# Editing a helical minibinder against a bacterial PTS EIIB domain

The target was a bacterial PTS EIIB type-4 domain-containing protein: MIKSLRIDSRLIHGQIVEGWLKFIMADEVLIIDDFIRESPFEKKILRFALPPEIDLEVLSITEAAARWTEISASSKRFFILLQSVDMLSRFYGCLLGSRPPLPPLPPVNLGLINFMDSKTLLTKAVYLDEREREQIKVLIESDVEIYAQALPSNEKISIAALLEGGNVKAPGNTDE

The starting design was a minibinder of 67 residues: GLSREELMAQRLRRISAFIRQKAKKRIKENGGPDEEAQEKFEEQAEEILDEIEEEIRRLERLEEEEE

A model of the two together, with the target as the first chain:
């Protein structure tokens, strides 16, 4: 079963290890990432950062899609991580293109997305550029639930509500 | 903006800091009777941190060559 699916630019850090993994009683961390999948070095680092009692798998987008029914139906408690909205968007496209139809995406936690030059703040610790905002709007239009929750003790903040409240900019507000 | 190499280096610096903190915390928790397990963990941590530092230096050299 998928207990949580989170976008987190840092992947493995204190909020994950001391917060989320303990809160959901995770059996396995699954990272979906085409680049890390091909890096024995990055896998070694991530393995060392996780507690030894928690399993780690790194899958490419296509591998994760091929196993999505198995992962979704498993008795294991999966905590799923992706680094970026773009990776999630590409994974979702792979799920939609599959035959027979695959299980839908679970609710998505935008947990932590680092600041970068073209990004602007959406909510606490979540920075998005215009492309990422559009990708998220497409997911929401497809009935994917997306929320922000840094720690289990924090309230969930609906991303759809935030984007609707800030979706329309007056023409004079775009002076950057 | 940041290059791909700069982004990778930033991520490696952050996970390196987390590993150092984890190793420090584990030493306190294991400061009891099992010195061999603690020593092995310290060696593994130092090896991983050295590998991370080498990769960061490699990425920094690649960035400089692109300038």
């Amino acid at each position: 079963m998928i207990k949580s699916l989170r976008i987190d630019s840092r992947l493995i850090h204190g909020q994950i290890v001391e917060g989320w993994l303990k809160f959901i009683m995770a059996d396995e961390v699954l990272i979906i990432d085409d680049f890390i999948r091909e890096s024995p070095f990055e896998k070694k680092i991530l393995r060392f950062a996780l507690p030894p009692e928690i399993d780690l798998e790194v899958l490419s987008i296509t591998e994760a899609a091929a196993r999505w029914t198995e992962i979704s139906a498993s008795s294991k408690r999966f905590f799923i991580l992706l680094q970026s909205v773009d990776m999630l968007s590409r994974f979702y496209g792979c799920l939609l293109g599959s035959r027979p139809p695959l299980p839908p995406l679970p609710p998505v936690n935008l947990g932590l997305i680092n600041f970068m030059d073209s990004k602007t703040l959406l909510t606490k610790a979540v920075y998005l550029d215009e492309r990422e905002r559009e990708q998220i709007k497409v997911l929401i239009e497809s009935d994917v639930e997306i929320y922000a929750q840094a720690l289990p003790s924090n309230e969930k903040i609906s991303i759809a509500a935030l984007l609707e409240g800030g979706n329309v900019k007056a023409p004079g507000n775009t002076d950057e | 903006g940041l290059s791909r190499e700069e982004l990778m280096a930033q991520r490696l610096r952050r996970i390196s800091a987390f590993i150092r903190q984890k190793a420090k915390k584990r030493i306190k928790e294991n400061g009891g009777p099992d010195e061999e397990a603690q020593e092995k963990f310290e060696e593994q941590a130092e090896e991983i941190l050295d590998e991370i530092e080498e990769e960061i230096r490699r990425l920094e050299r690649l960035e400089e060559e692109e300038e």

The site on the target had two parts. A helix presented the hydrophobic Phe41, Ile45, Phe48 and Ala49, flanked by Glu42 and Lys44. Beside it lay Val17 and two loops, one carrying Arg10, Leu11, Ile12 and His13, the other Asn114 and Met116.

The binder laid two helices across this surface. Its first placed Ile15, Phe18 and Ile19 on the hydrophobic patch, while its second ran along the target helix from binder Phe41 to Glu55. All structures and binding effects described here were predicted by a model, and none was measured. Each trial edited the best binder so far, called the parent sequence.

## Trial 1

With Met8→Gln/Arg14→Gln/Phe41→Tyr, predicted binding was improved, and the variant became the parent sequence. Arg14, on the binder's first helix, had rested against target Arg10, bringing two positive charges together. Glutamine kept that contact without the charge. Binder position 8 still only grazed target Glu42, and the new tyrosine lay on target Phe48 as the phenylalanine had. Relief of repulsion seemed the likeliest explanation, although the three edits were not tested separately.

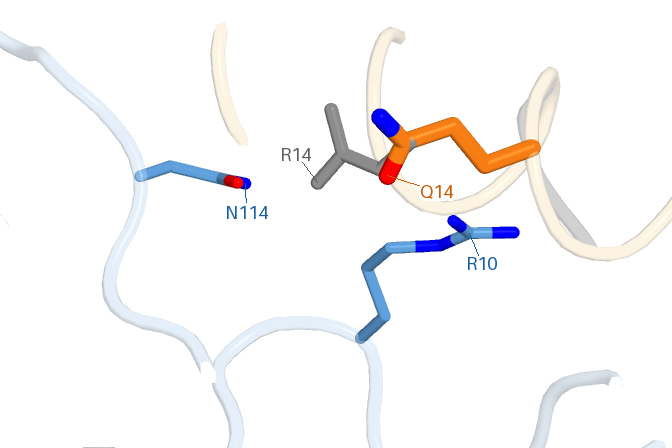
Binder Arg14→Gln beside target Arg10 and Asn114, with the old side chain in gray, the new one in orange and target residues in blue. Each close-up shows one of several predicted models, with close polar atoms joined by dashes; the text follows the consensus of the predictions, so the two can differ.

## Trial 2

The Ile48→Leu/Glu63→Val variant was predicted to bind more tightly, and both edits were carried forward. In the parent sequence, Ile48 of the second helix touched target Lys44 and Phe48. Leucine also reached target Ile45, so its different branching may have fitted the patch better. Binder position 63 had no stable contact in either form, while binder Gln8 gained a hydrogen bond to target Glu42.

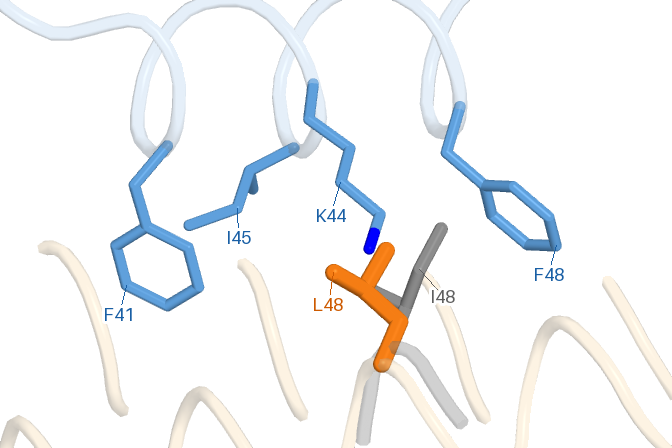
Binder Ile48→Leu among target Phe41, Lys44, Ile45 and Phe48.

## Trial 3

Ile19→Leu/Lys22→Gln reduced predicted binding, so the parent sequence stood. Binder Lys22 had hydrogen-bonded to the backbone of target Phe48, Ala49 and Leu50, at a helix end where exposed carbonyls would suit a positive charge. The shorter, neutral glutamine only brushed the surface. Binder Leu19 kept target Phe48 and added Ala49, but binder Ile15 lost that same alanine and binder Gln8 lost its hydrogen bond. Either edit could have contributed.

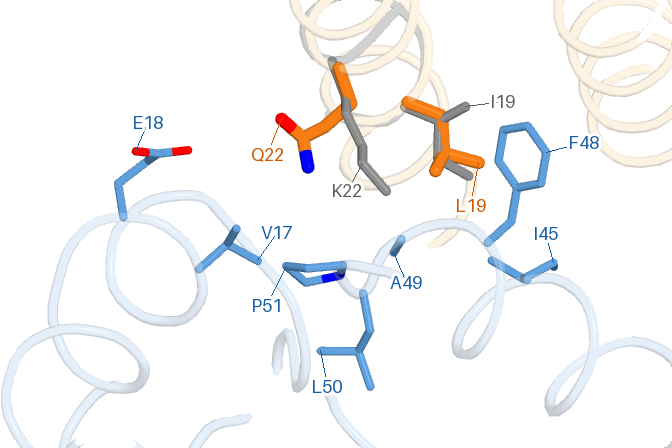
Binder Lys22→Gln and Ile19→Leu with target Val17, Glu18, Phe48, Ala49 and Leu50.

## Trial 4

Arg11→Phe/Asp34→Glu improved predicted binding and gave a new parent sequence. Binder Arg11 had lain against target Arg10 and Leu11 while forming a salt bridge with target Glu42. Phenylalanine gave up the bridge but kept the packing, and a neutral ring plausibly suited a place beside an arginine and a leucine. Binder loop residue 34 made no lasting contact before or after.

Nearby, binder Gln14 gained a hydrogen bond to target Asn114 and binder Phe18 reached target Ile12, though binder Lys22 lost its bond to the backbone of target Leu50.

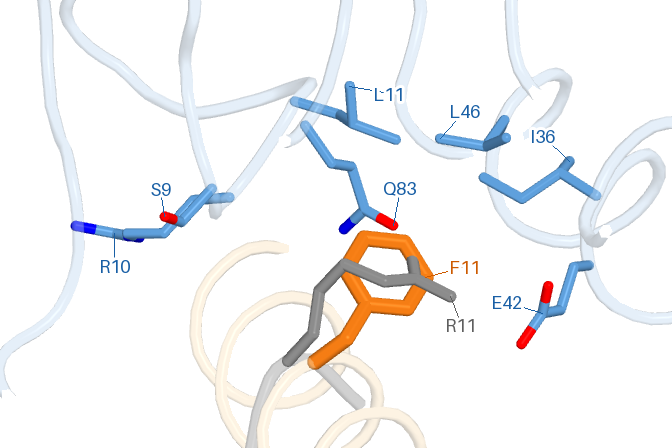
Binder Arg11→Phe with target Arg10, Leu11, Glu42 and Leu46.

## Trial 5

The variant carrying Leu12→Phe/Ile15→Lys/Gln44→Lys was predicted to bind more weakly and was set aside. Binder Ile15 had sat on target Ile45 and Ala49. Lysine kept the first contact and hydrogen-bonded to the backbone of target Arg10 and Ile12, but brought its charge close to that arginine. The binder's hydrogen bonds to target Glu42 and Asn114 disappeared, and binder Lys44 scarcely reached target Phe48, on which the glutamine had rested. Binder Phe12 covered target Phe41, Glu42 and Ile45, much more than leucine had, which may have offset some of the cost.

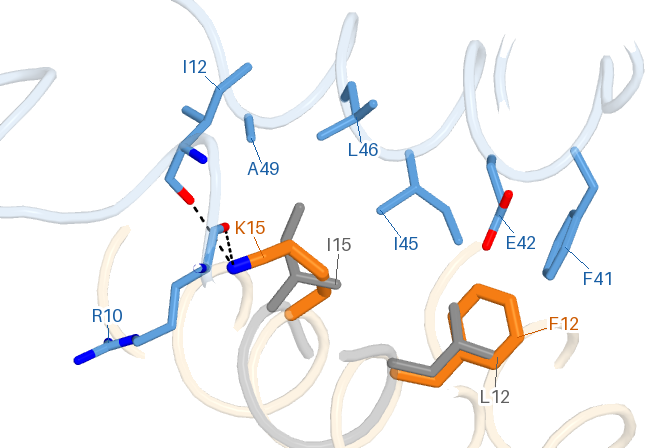
Binder Ile15→Lys and Leu12→Phe with target Arg10, Ile12, Phe41, Glu42 and Ile45.

## Trial 6

After Ile15→Lys/Gln44→Lys/Ala45→Gln, predicted binding was greatly reduced. The variant could not be placed reliably, so its contacts were unknown. In the parent sequence, Ile15 met target Ile45 and Ala49, and binder Gln44 and Ala45 both met target Phe48. Adding charge and polar bulk over so hydrophobic a surface was probably unfavorable.

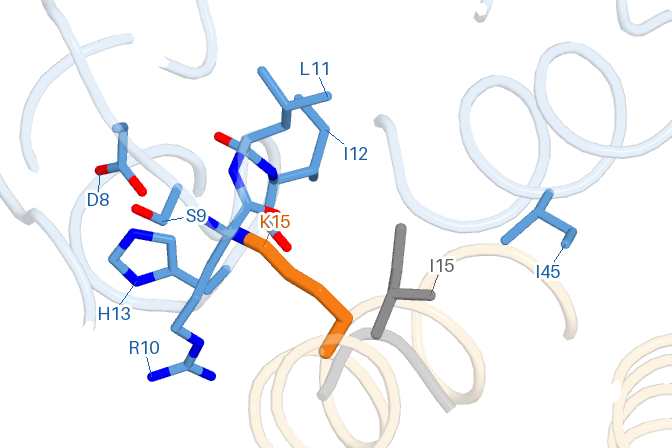
Binder Ile15→Lys, laid onto the parent sequence's pose, near target Arg10, Ile12 and Ile45.

## Trial 7

Ile15→Lys/Ile19→Leu was predicted to bind far more weakly. Binder Lys15 again traded contact with target Ala49 for hydrogen bonds to the backbone of target Arg10 and Ile12, while binder Leu19 touched target Phe48 and Ala49. Binder Leu12 gained target Phe41, but binder Gln10 and Gln14 let go of target Asn114, and binder Phe11 left target Arg10. The new bonds apparently did not repay these losses and the cost of stripping water from a lysine.

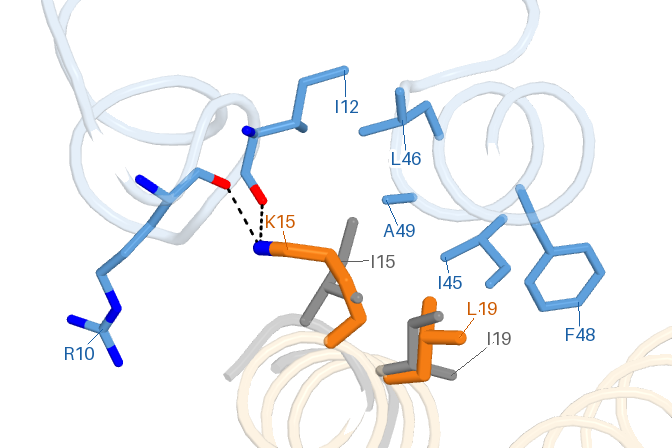
Binder Ile15→Lys and Ile19→Leu with target Arg10, Ile12, Ile45, Phe48 and Ala49.

## Trial 8

Arg4→Met/Phe18→Gln/Glu51→Met sharply reduced predicted binding and left no trustworthy model of the complex. Binder Phe18 had spanned target Ile12, His13, Val17 and Ala49, a surface that glutamine was unlikely to cover as well. The edits also removed the salt bridge from binder Glu51 to target Lys44 and replaced the arginine lying on target Phe35, so the ring could not be singled out.

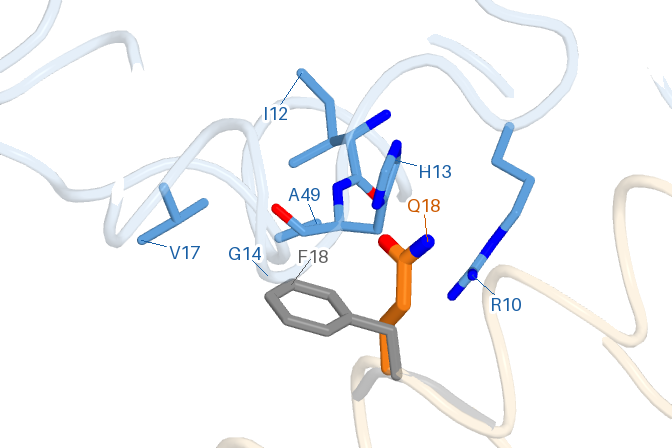
Binder Phe18→Gln, laid onto the parent sequence's pose, with target Ile12, His13, Val17 and Ala49.

## Trial 9

With Arg4→Gln/Ala45→Pro/Glu51→Met, the design was predicted to bind much more weakly, and its position on the target was uncertain. Binder Ala45 had faced target Phe48 from within the second helix, where proline would be expected to disrupt backbone hydrogen bonding. Replacing the partners of target Phe35 and Lys44 may have added to the damage.

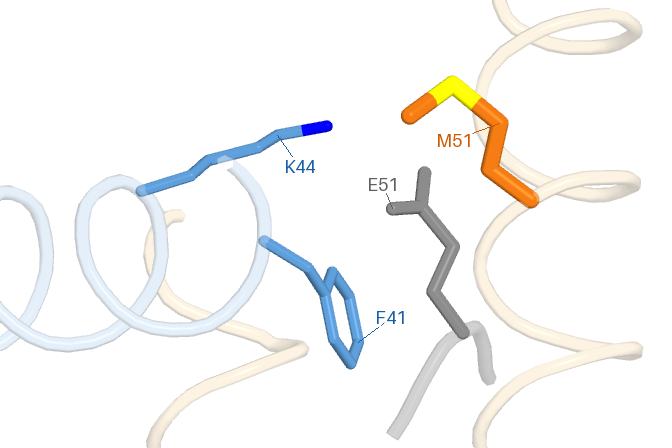
Binder Glu51→Met, superposed on the parent sequence's pose, beside target Phe41 and Lys44.

## Trial 10

For Phe18→Trp/Leu48→Gly/Glu55→Phe, predicted binding was greatly reduced, and no dependable arrangement emerged. Glycine removed the side chain that had covered target Lys44, Ile45 and Phe48, and it also tends to destabilize helices. Tryptophan may have been too large for the space by target His13 and Val17. The effect of replacing binder Glu55, which had leaned on target Phe41, could not be separated out.

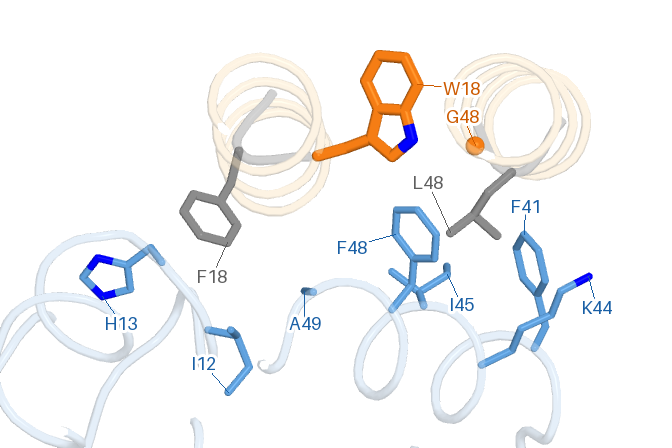
Binder Phe18→Trp and Leu48→Gly, laid onto the parent sequence's pose, with target His13, Lys44, Ile45 and Phe48.

## Trial 11

Ile15→Lys/Ala45→Gln was predicted to bind far more weakly, with no well-defined complex. This was trial 6 with binder Gln44 left intact, so the lysine at that position was not needed for a large loss. The remaining pair probably put too much polarity and bulk against target Ile45, Phe48 and Ala49.

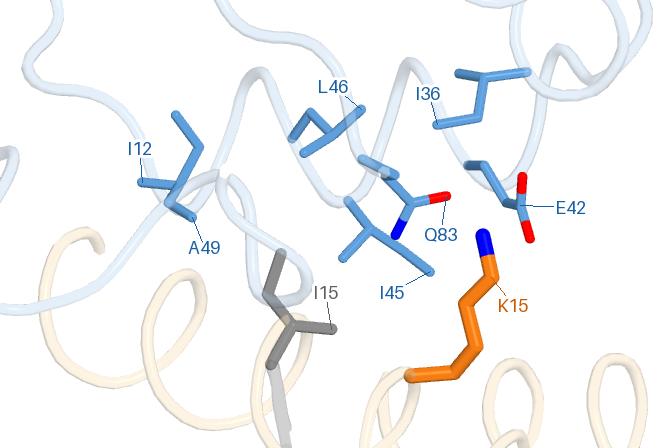
Binder Ile15→Lys, superposed on the parent sequence's pose, with target Ile12, Ile45, Leu46 and Ala49.

## Trial 12

Gln44→Met/Leu48→Phe strongly reduced predicted binding, and the new contacts could not be assigned. Both original binder residues had touched target Phe48, and the leucine also met target Lys44 and Ile45. Since both replacements were hydrophobic, the result suggested that shape mattered too, perhaps because a rigid ring could not fit where leucine had.

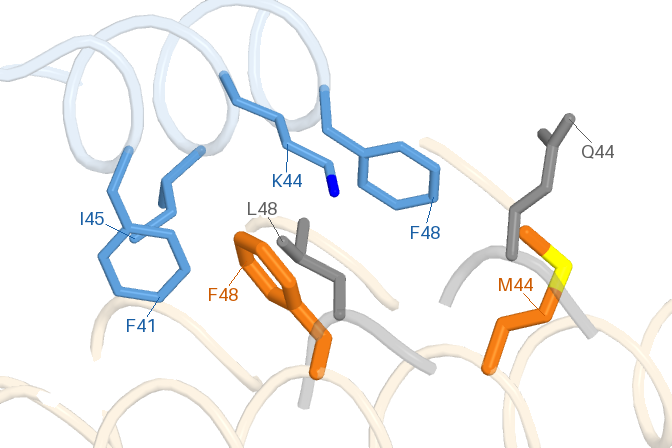
Binder Leu48→Phe and Gln44→Met, laid onto the parent sequence's pose, with target Phe41, Lys44, Ile45 and Phe48.

## Trial 13

The Gln8→Tyr/Gln10→Leu/Ile52→Trp variant was predicted to bind much more weakly and found no convincing placement. Binder Gln8 had hydrogen-bonded to target Glu42, binder Gln10 had rested on target Asn114, and binder Ile52 on target Ile45. The first two edits may have spoiled polar pairings, while tryptophan may have crowded the target helix.

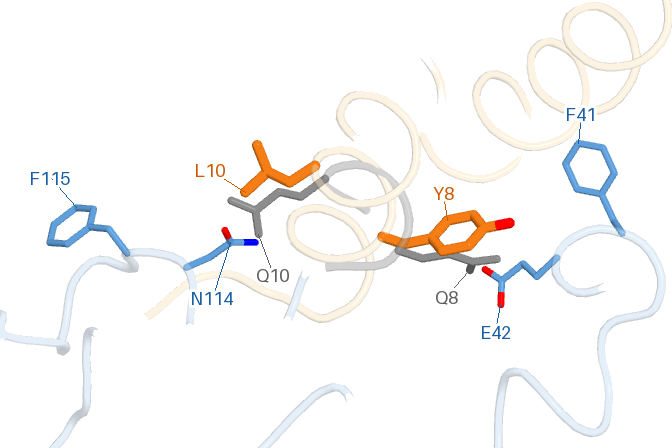
Binder Gln10→Leu and Gln8→Tyr, superposed on the parent sequence's pose, with target Phe41, Glu42, Asn114 and Phe115.

## Trial 14

With Ile15→Lys/Ile52→Met, predicted binding was greatly reduced. Binder Lys15 once more left target Ala49 and bonded to the backbone of target Arg10 and Ile12, close to the arginine's charge. The binder lost both contacts with target Asn114, and its Phe18 parted from target Ile12. Binder Met52 kept target Ile45 and added Phe41, which apparently did not compensate for the disturbed first helix.

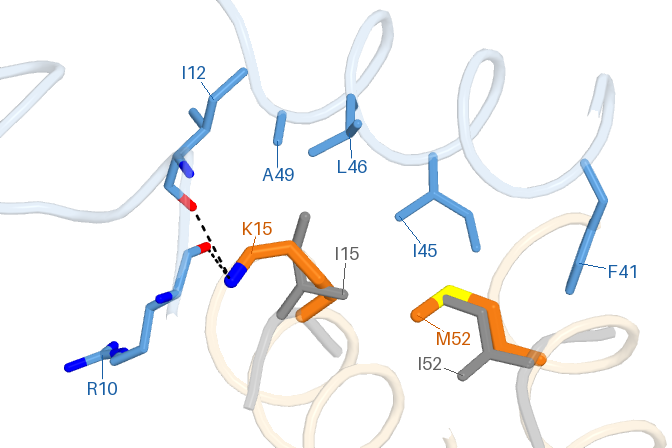
Binder Ile15→Lys and Ile52→Met with target Arg10, Ile12, Phe41, Ile45 and Ala49.

## Trial 15

Ile19→Leu/Ile52→Met was predicted to bind far more weakly. Each new side chain kept its old partner and gained another, target Ala49 for the leucine and target Phe41 for the methionine. However, binder Ile15 lost target Ala49 and binder Phe18 lost target Ile12. The replacements may have displaced their neighbors, though the contacts hardly explained so large a drop.

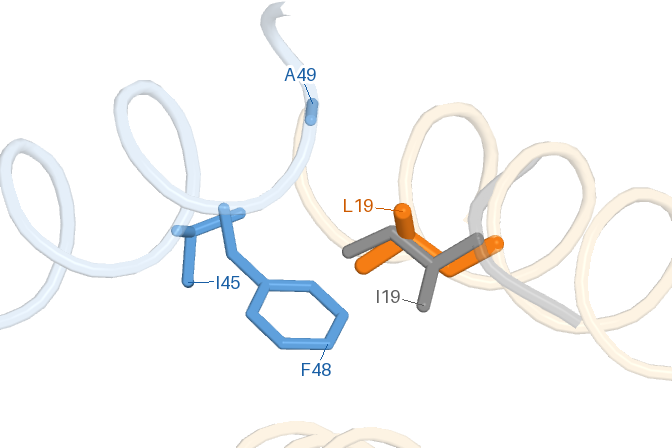
Binder Ile19→Leu with target Ile45, Phe48 and Ala49.

## Trial 16

Phe11→Tyr/Phe18→Met/Tyr41→Phe sharply reduced predicted binding, leaving the bound geometry unresolved. Methionine lacked the flat face that binder Phe18 had offered to target Ile12, His13, Val17 and Ala49. That was one plausible cause, but the edits also added a hydroxyl to the ring by target Arg10 and Leu11 and removed one from the ring on target Phe48.

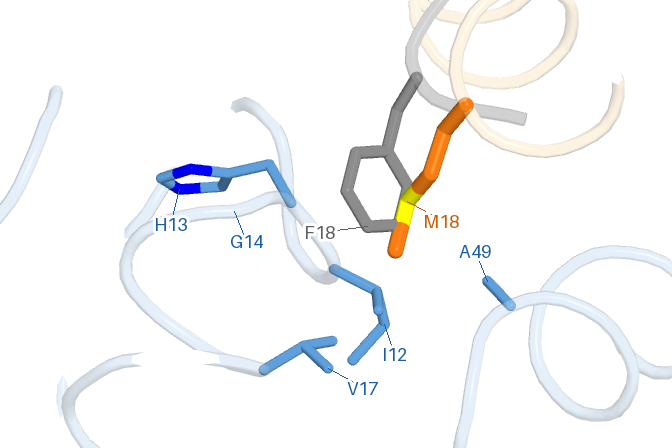
Binder Phe18→Met with target Ile12, His13, Gly14, Val17 and Ala49.

## Trial 17

After Gly32→Pro/Glu53→Ala, the design was predicted to bind far more weakly and could not be positioned with confidence. Neither original binder residue had a stable contact with the target, so the interface offered no explanation. Gly32 lay in the loop joining the binder's helices, and proline may have blocked a backbone conformation needed for the turn.

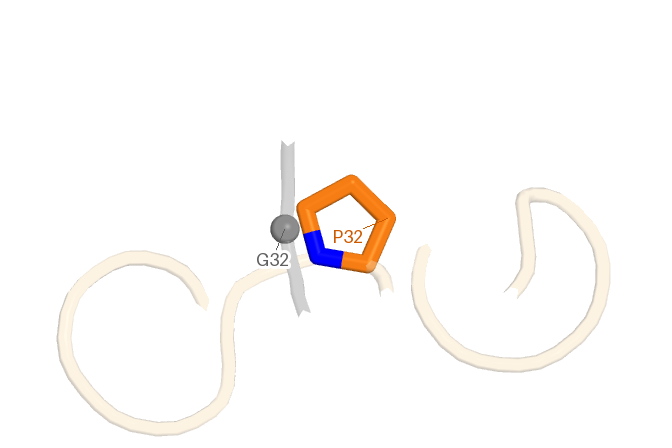
Binder Gly32→Pro, laid onto the parent sequence's pose, with no target residue near enough to draw.

## The final design

The best design was the parent sequence established in trial 4: GLSREELQAQFLRQISAFIRQKAKKRIKENGGPEEEAQEKYEEQAEELLDEIEEEIRRLERLVEEEE

It carried Met8→Gln/Arg11→Phe/Arg14→Gln/Asp34→Glu/Phe41→Tyr/Ile48→Leu/Glu63→Val. It was predicted to bind far more tightly than the starting design, and its interface was modelled with confidence.

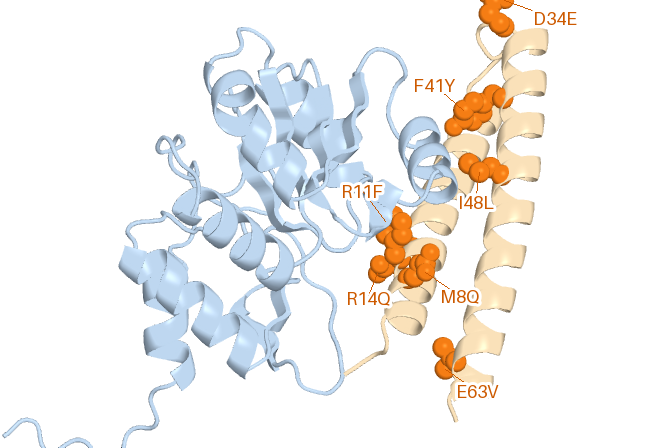
The whole final complex, with the target in pale blue, the binder in pale orange and side chains that differ from the start as orange spheres.

## What this target wants from a binder

The predictions favored a closely fitted hydrophobic center. Binder Ile15, Ile19, Leu48 and Ile52 supplied branched aliphatic side chains over target Ile45, Phe48 and Ala49, with the binder's small Ala45 and aromatic Tyr41 also against target Phe48. The ring of binder Phe18 bridged the target's helix and its Ile12–His13 loop. Near target Arg10, neutral residues were favored, namely binder Phe11 and Gln14.

Around that center, the favored design made polar links from binder Gln8 to target Glu42, from binder Gln14 to target Asn114, from binder Lys22 to the backbone of target Ala49, and from binder Glu51 to target Lys44.

Because edits always came in groups, each single-position preference remains an inference. With that caution, the predictions argued against positive charge near target Arg10, especially lysine at binder position 15, and against replacing binder Phe18 or Lys22. They also disfavored extra bulk at binder positions 45, 48 and 52, glycine or proline in the contact face of the second helix, and proline in place of the loop glycine. Even leucine at 19 and methionine at 52 appeared only in variants with weaker predicted binding, so the predictions favored preserving the existing fit over adding contacts at its expense.